Designing a minibinder for a bacterial YgiT-type zinc finger protein

The target, a YgiT-type zinc finger domain-containing protein: MMICEFCGGKTIKKKVRKVHWLRRQLFIIDDVEAEVCQECGERYYHATTLDAIDRMLAADSLPVKQQLQVQVVGMPASNPA

The starting binder: HRRRLSREEFRAQFLRFMRLAAEGRVYADSFLDIRYVSEGGEEWVVEPRPLVSPLEFMRLSEEEQERVVEREYRRYMRFIRRIEARQ

Folding the sequences together gives this model.
Amino acid sequence: MMICEFCGGKTIKKKVRKVHWLRRQLFIIDDVEAEVCQECGERYYHATTLDAIDRMLAADSLPVKQQLQVQVVGMPASNPA
Amino acid sequence: HRRRLSREEFRAQFLRFMRLAAEGRVYADSFLDIRYVSEGGEEWVVEPRPLVSPLEFMRLSEEEQERVVEREYRRYMRFIRRIEARQ
């Protein structure tokens, strides 16, 4: 348990789903350990956790749970006056 | 190794991020991650999320957008100063 640096609230250890970028590629990583502030929701990751994620994603073999096709759609451009 | 952003750097990067995120051109919770050492000596990373969603932000007037940027910068600087005060 730690004290949130932004609001002073208490954090709790939780497993979270993290959206993680590595070399311009998007990953969704389940069950990532984090400290989450109970008051404001900010997430704190131990640096070794993030380093381990980066090493895992660089490995020849990934423990892929699921592949999702994600459409990136844009809002129509507004006509400026 | 932390790199403190100047006010102008923060503003430029925040505005760029909010515009790109609102346009669907970037998919991330924050434009920066801050690596720091806690009082216990362990290294942590926080990824500060904007207090206002990108879509909501882009609907604000320029004056209102500047107030949000200033608020976000002050929040960033309070965090940085707090971390530095422990060293």

The site includes the target's strand residues K18 to W21 and G41 to H46, loop residues E5 and F6, and a helix carrying A47, L50 and D51. All structures and changes in binding here are predicted, not measured. Each trial mutates the baseline, the best design so far. Residues belong to the binder unless marked as the target's.

Q: Loop residue D29 has no steady contact, strand residue W44 lies against target M2, E35 and Y44 to H46, and helix residue R86 pairs with target E5. Is D29N/W44R/R86K bad news for binding?

A: No, predicted binding rises, and this becomes the baseline. N29 rests on target W21 and hydrogen-bonds to its backbone. R44 touches target M2 and forms a salt bridge with target E35, while K86 keeps the bridge to target E5. Either new polar bond could help, but no mutation is isolated.

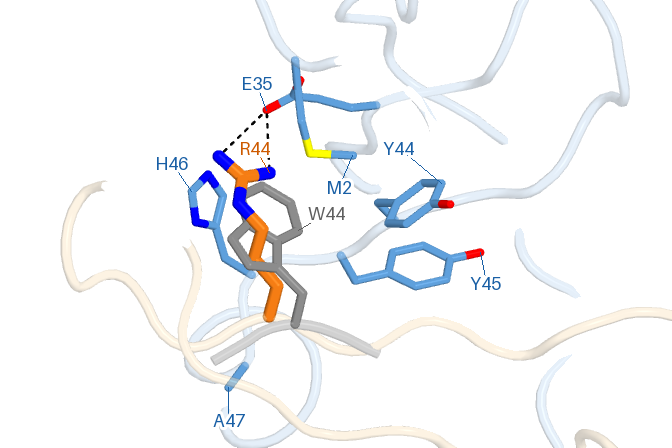
W44R near target M2, E35 and Y44 to A47, with the old side chain gray, the new one orange and the target blue. These views use one predicted model apiece and draw its polar contacts as dashes; a bond that most other predictions lack is treated as absent in the text.

Q: N29 and R44 make those new bonds, and helix residue I83 touches target E5. After N29K/R44M/I83M, how well does the binder bind?

A: Probably far less well. K29 has no steady contact, M44 lies on target Y44 to H46 without a salt bridge, and M83 still touches target E5. Losing the polar bonds at 29 and 44 may contribute.

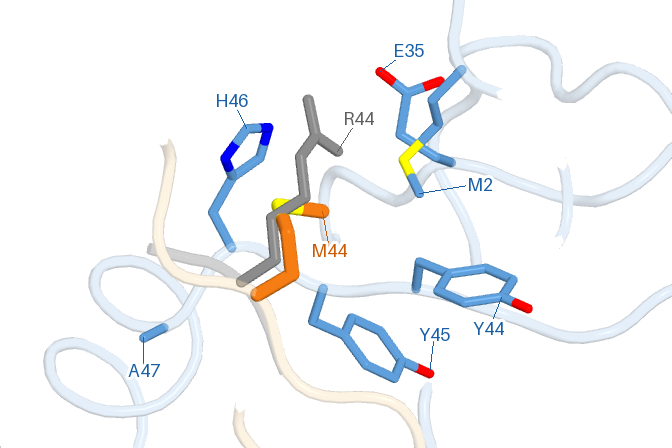
R44M beside target M2, E35 and Y44 to A47.

Q: Y27 contacts target W21 and R24, R35 and R44 pair with target D51 and E35, and R75 meets target F6 and E42. Does Y27R/R35I/R44K/R75Q affect binding?

A: It seems to: predicted binding weakens sharply, with no reliable placement for the binder. Removing the charges at 35 and 75 forfeits their salt bridges, one possible cause.

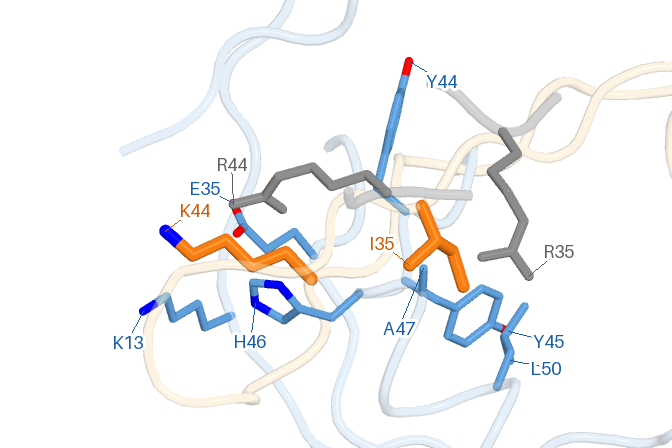
R44K/R35I overlaid on the baseline pose, near target E35, Y45 and L50.

Q: R44 pairs with target E35, loop residue E47 pairs with target K18, and I83 touches target E5. Is R44K/E47R/I83T bad news for binding?

A: Yes, predicted binding suffers badly, and the binder's position is uncertain. E47R puts a positive charge where target K18 had a negative partner, making repulsion a plausible contributor.

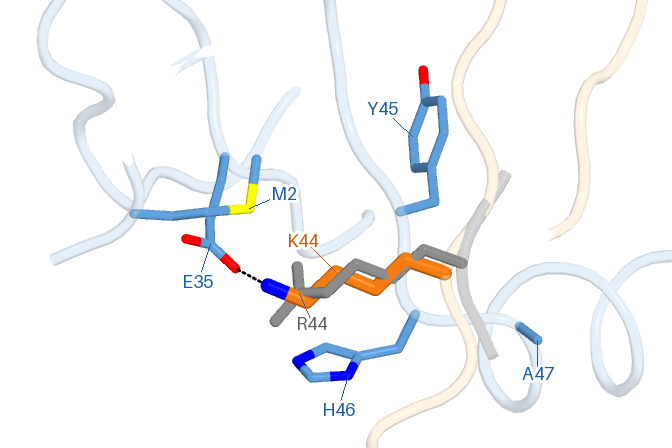
R44K near target M2, E35, Y45 and H46.

Q: Y27 sits in a loop against target W21 and R24. After Y27Q, how well does the binder bind?

A: Probably better, and the baseline takes on Q27. Glutamine touches the same target residues, so the contacts do not explain the gain. Evidently this position does not need an aromatic ring.

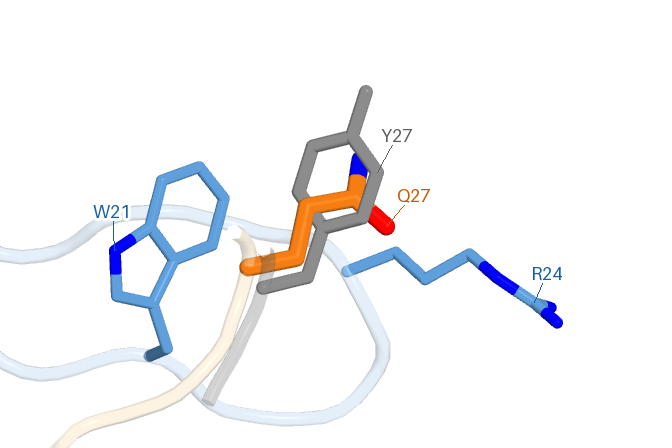
Y27Q beside target W21 and R24.

Q: Loop residue A28 only grazes target W21. Does A28P affect binding?

A: It seems to: predicted binding falls steeply. P28 also just grazes target W21, but contact with target R24 passes from Q27 to V26. Proline restricts the backbone and may position this version of the loop poorly.

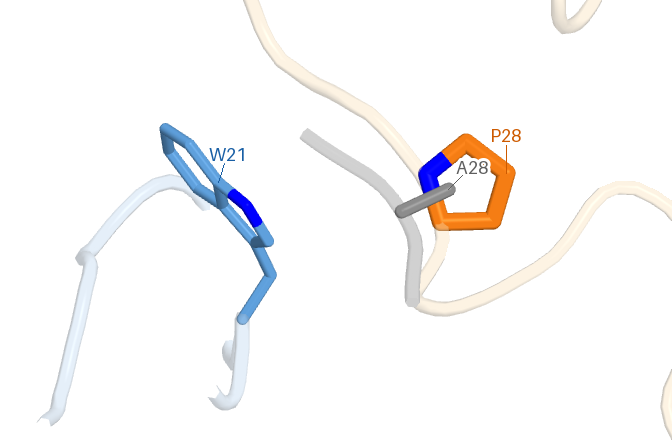
A28P beside target W21.

Q: N29 bonds to target W21, L60 has no steady contact, I83 touches target E5, and K86 pairs with it. Is N29D/L60V/I83V/K86D bad news for binding?

A: Yes, predicted binding is far weaker, with no trustworthy pose. Aspartate lacks asparagine's side-chain hydrogen-bond donor, and D86 would face target E5 with a like charge. Either could hurt.

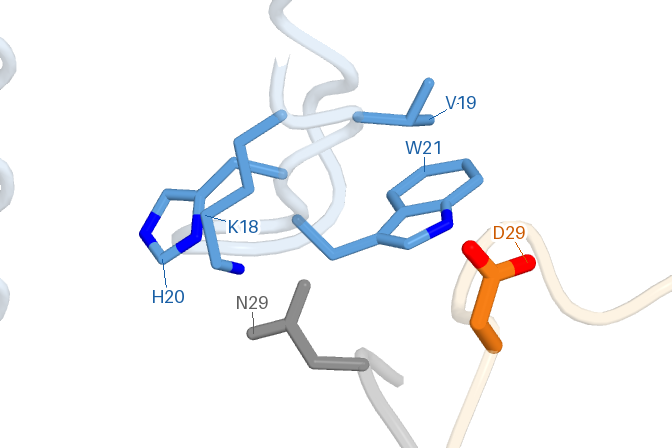
N29D overlaid on the baseline pose, near target K18 to W21.

Q: Q27 and N29 both contact target W21, while R82 bonds to the backbone and side chain of target E5. After Q27W/N29W/R82K, how well does the binder bind?

A: Probably much less well. W27 reaches target W21, L26 and V70, but W29 moves to target R43 and loses the backbone bond. K82 keeps both bonds, although R75 loses its bridge to target E42 and I83 leaves target E5. The bulky rings may unseat the binder.

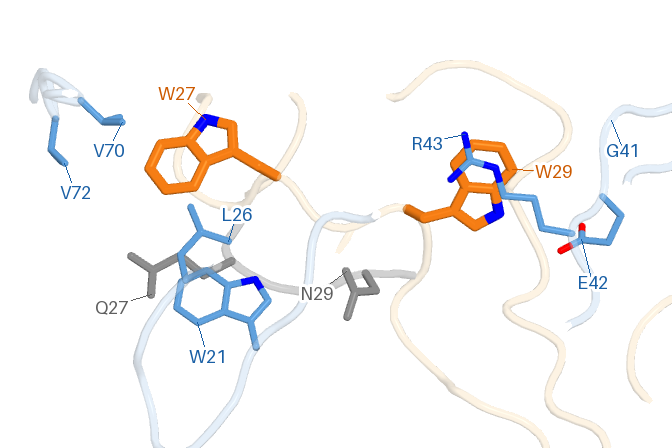
Q27W/N29W near target W21, L26 and R43, with the old binder overlaid on the new pose.

Q: Q27 touches target W21 and R24, and R44 pairs with target E35. V45 bonds backbone to backbone with target Y45 and contacts target A47 and L50. Does Q27E/R44E/V45A affect binding?

A: It seems to: predicted binding drops greatly, and no dependable pose emerges. E44 could repel target E35, and alanine offers less hydrophobic surface than valine.

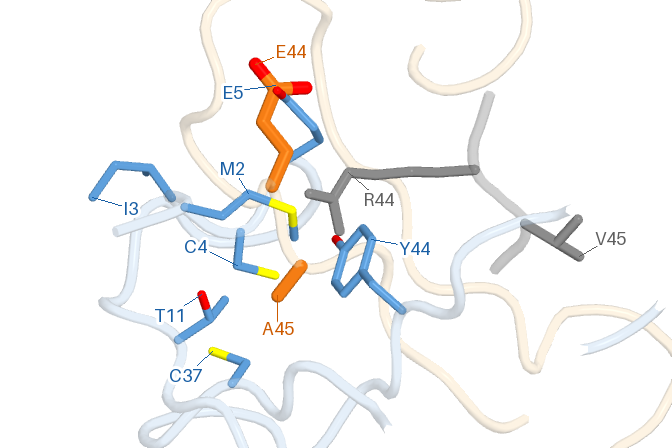
R44E/V45A overlaid on the baseline pose, with target M2 to E5 and Y44.

Q: Y36 lies on target Y44, R75 meets target F6 and E42, and I83 touches target E5. Is Y36L/R75A/I83N bad news for binding?

A: Yes, predicted binding suffers heavily, and the arrangement is uncertain. An aromatic ring, a salt bridge and a nonpolar side chain go together, so the blame cannot be divided.

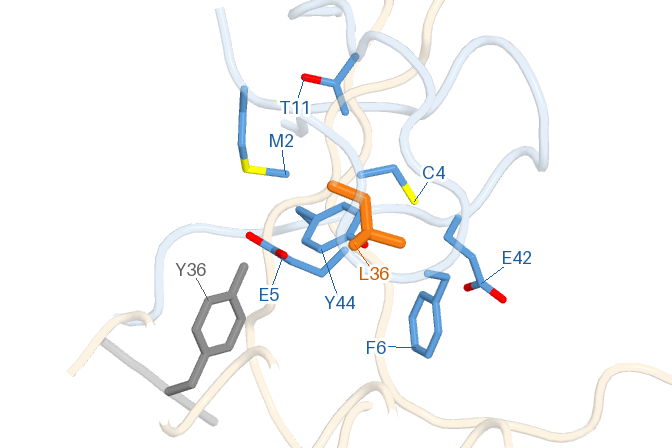
Y36L overlaid on the baseline pose, near target E5, F6 and Y44.

Q: N29 bonds to target W21, E43 bonds through its backbone to target A47, and R35 and E47 pair with target D51 and K18. After N29T/R35L/E43S/E47K, how well does the binder bind?

A: Probably far worse, and it cannot be placed with confidence. Neither L35 nor K47 can keep the original salt bridge, which may explain part of the loss.

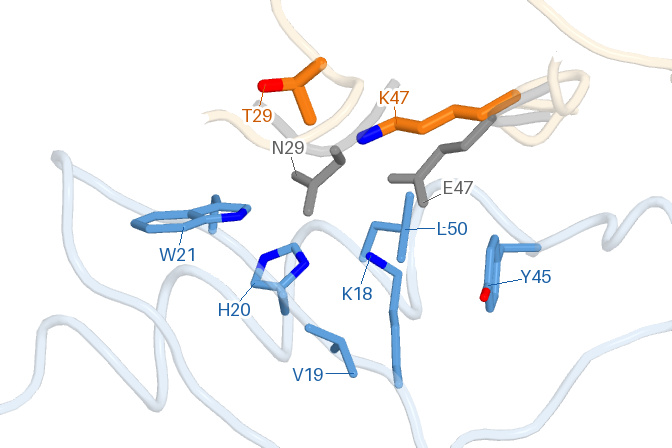
N29T/E47K overlaid on the baseline pose, near target K18 to W21 and Y45.

Q: V26 and A28 only brush target W21, while loop residue G40 and helix residue E72 have no steady contact. Does V26P/A28P/G40D/E72Q affect binding?

A: It seems to: predicted binding improves, and this becomes the baseline. P26 lies against target W21 and R24, and Q27 leaves the latter. P28 still grazes the target, and D40 and Q72 make no steady contact. Elsewhere, R44 gains target Y45 and H46, and binder E42 regains target H46. Since A28P alone is harmful, its companions apparently offset or change its effect, perhaps with P26 reshaping the loop.

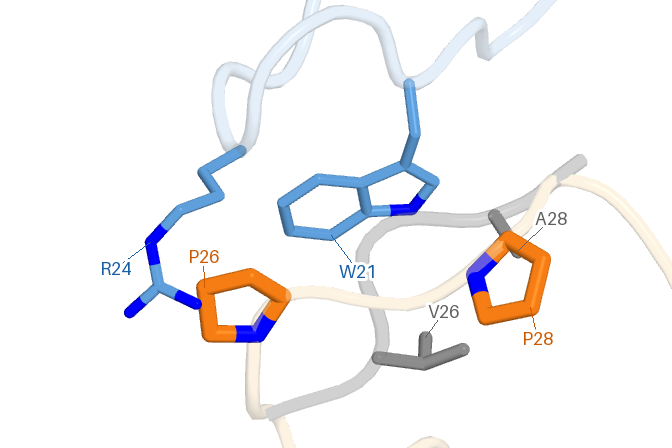
V26P/A28P near target W21 and R24, with the old binder overlaid on the new pose.

Q: R44 now touches target M2, Y45 and H46 and pairs with target E35. Is R44W bad news for binding?

A: No, the prediction is about level, so R44 stays. Tryptophan covers those same residues plus target Y44. Broad packing apparently substitutes for the salt bridge, which is therefore not essential.

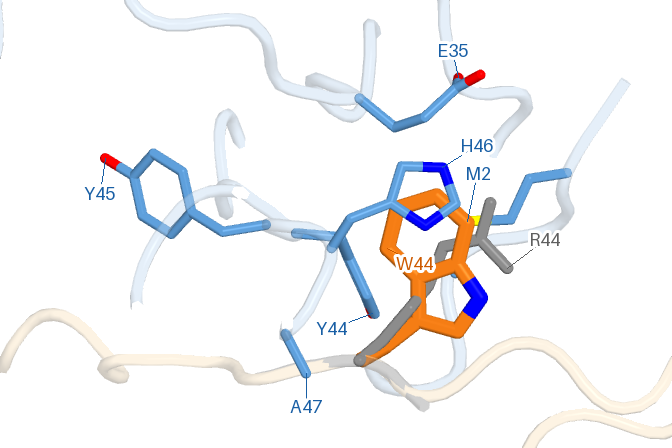
R44W beside target M2, E35 and Y44 to H46.

Q: E47 forms a salt bridge with target K18. After E47D, how well does the binder bind?

A: Probably far less well. D47 loses the bridge and only skims target E42 and R43. Aspartate has the same charge but is one carbon shorter, suggesting that reach matters as well as charge.

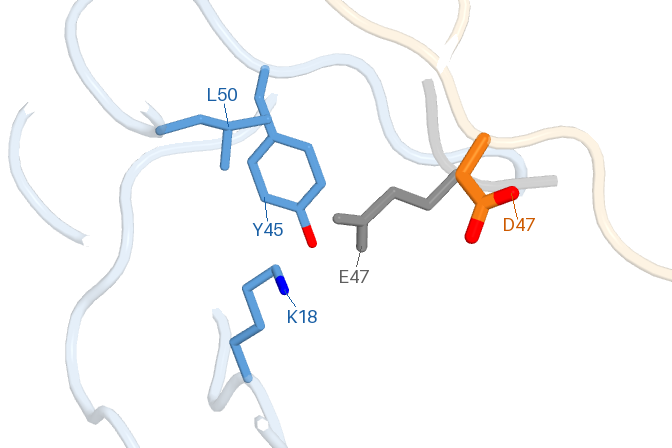
E47D near target K18, Y45 and L50.

Q: N29 contacts target H20 and W21, V45 touches target A47 and L50, and R44 and E47 pair with target E35 and K18. Does N29I/R44A/V45L/E47R affect binding?

A: It seems to: predicted binding is much weaker, with no credible pose. Reversing the charge at 47 is again a suspect, but I29 and A44 also give up polar side chains.

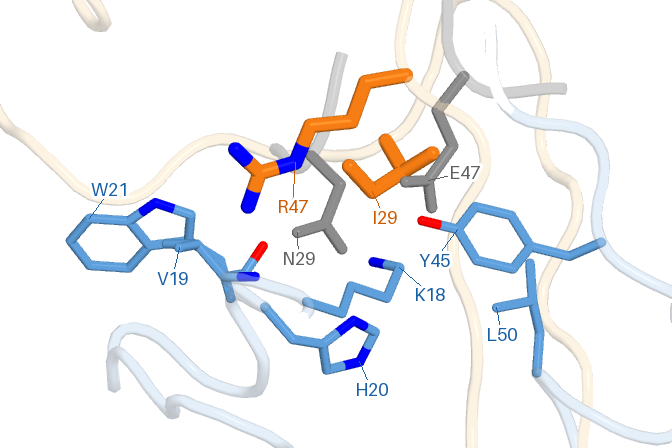
N29I/E47R overlaid on the baseline pose, near target K18 to W21 and Y45.

Q: K86 pairs with target E5. Is K86R bad news for binding?

A: No, predicted binding is about the same, and K86 stays. Arginine keeps the bridge, so either positive residue seems to serve. With the reversals at 44 and 86 both neutral, D29N looks the likeliest source of the first trial's gain, though the baseline has since changed.

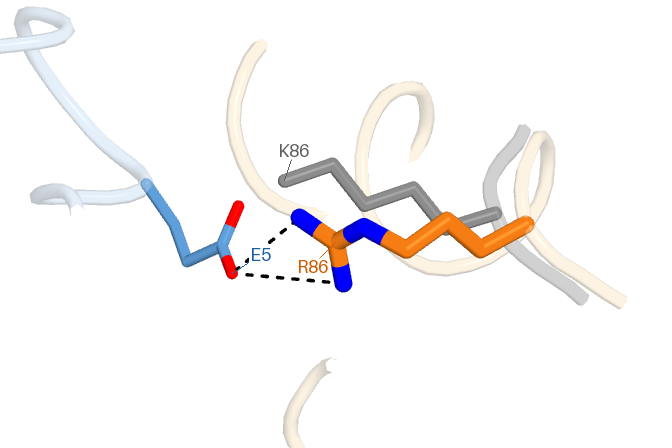
K86R beside target E5.

Q: N29 bonds to target W21, R49 bonds to target G41 and E42, R75 meets target F6 and E42, and F79 contacts target E5, F6 and Y44. After N29D/R49S/R75K/F79W, how well does the binder bind?

A: Probably much less well. K75 and W79 keep their partners, but D29 loses its backbone bond and S49 bonds only to target E42. V46 and P48 both leave target F6. The lost bonds and looser packing may each contribute.

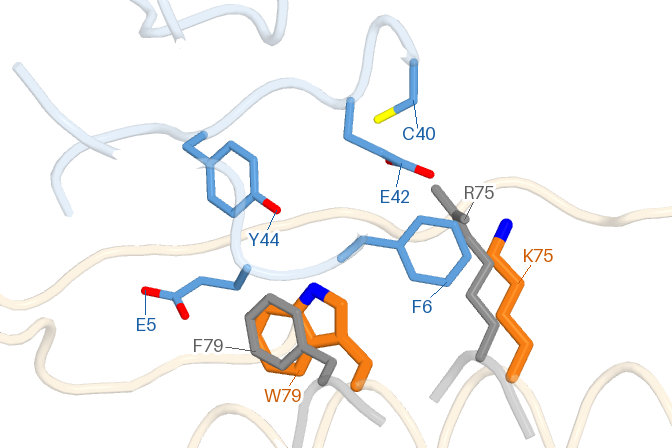
F79W/R75K near target E5, F6, E42 and Y44.

Q: P26 touches target W21 and R24, F79 contacts target E5, F6 and Y44, and R82 bonds to target E5. Does P26D/F79Y/R82F affect binding?

A: It seems to: predicted binding weakens greatly. D26 gains a salt bridge with target R24 but leaves target W21. Y79 keeps its partners, F82 touches target E5 without bonding, and V46 and P48 again leave target F6. The new bridge apparently cannot repay these losses.

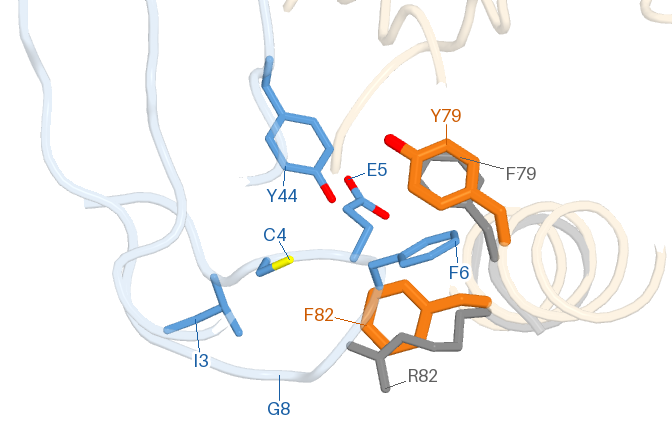
F79Y/R82F near target E5, F6 and Y44.

The best design comes from the twelfth trial and carries V26P/Y27Q/A28P/D29N/G40D/W44R/E72Q/R86K. It has a confidently modelled interface and is predicted to bind far better than the starting binder.

Its sequence: HRRRLSREEFRAQFLRFMRLAAEGRPQPNSFLDIRYVSEDGEERVVEPRPLVSPLEFMRLSEEEQERVVERQYRRYMRFIRRIEAKQ

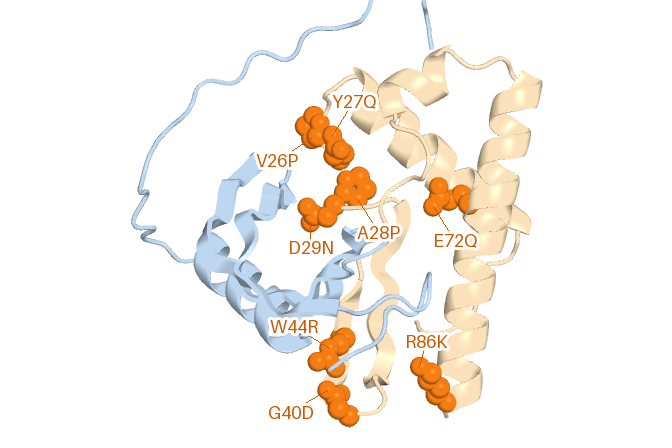
The final complex, with the target pale blue, the binder pale orange and side chains that differ from the start as orange spheres.

The predictions favor a binder strand whose backbone pairs with target A47 and Y45 through positions 43 and 45, with arginine or tryptophan at 44. The clearest side-chain requirement is glutamate at 47, long enough to reach target K18. Beside target W21, they favor glutamine over tyrosine at 27 and, less directly, asparagine at 29 and proline at 26.

The favored design also meets the target's acids with positive residues: R35 for target D51, R75 for target E42, and R82 plus lysine or arginine at 86 for target E5. V46, P48 and F79 give target F6 nonpolar cover, Y36 lies on target Y44, and R49 bonds to target G41 and E42. Most of these roles rest on modelled contacts and combined mutations, so they are less certain.

The predictions argue against shortening E47 or adding P28 alone. More tentatively, they disfavor reversing charges in salt bridges, crowding the loop at 27 and 29 with tryptophans, and loosening the packing around target F6.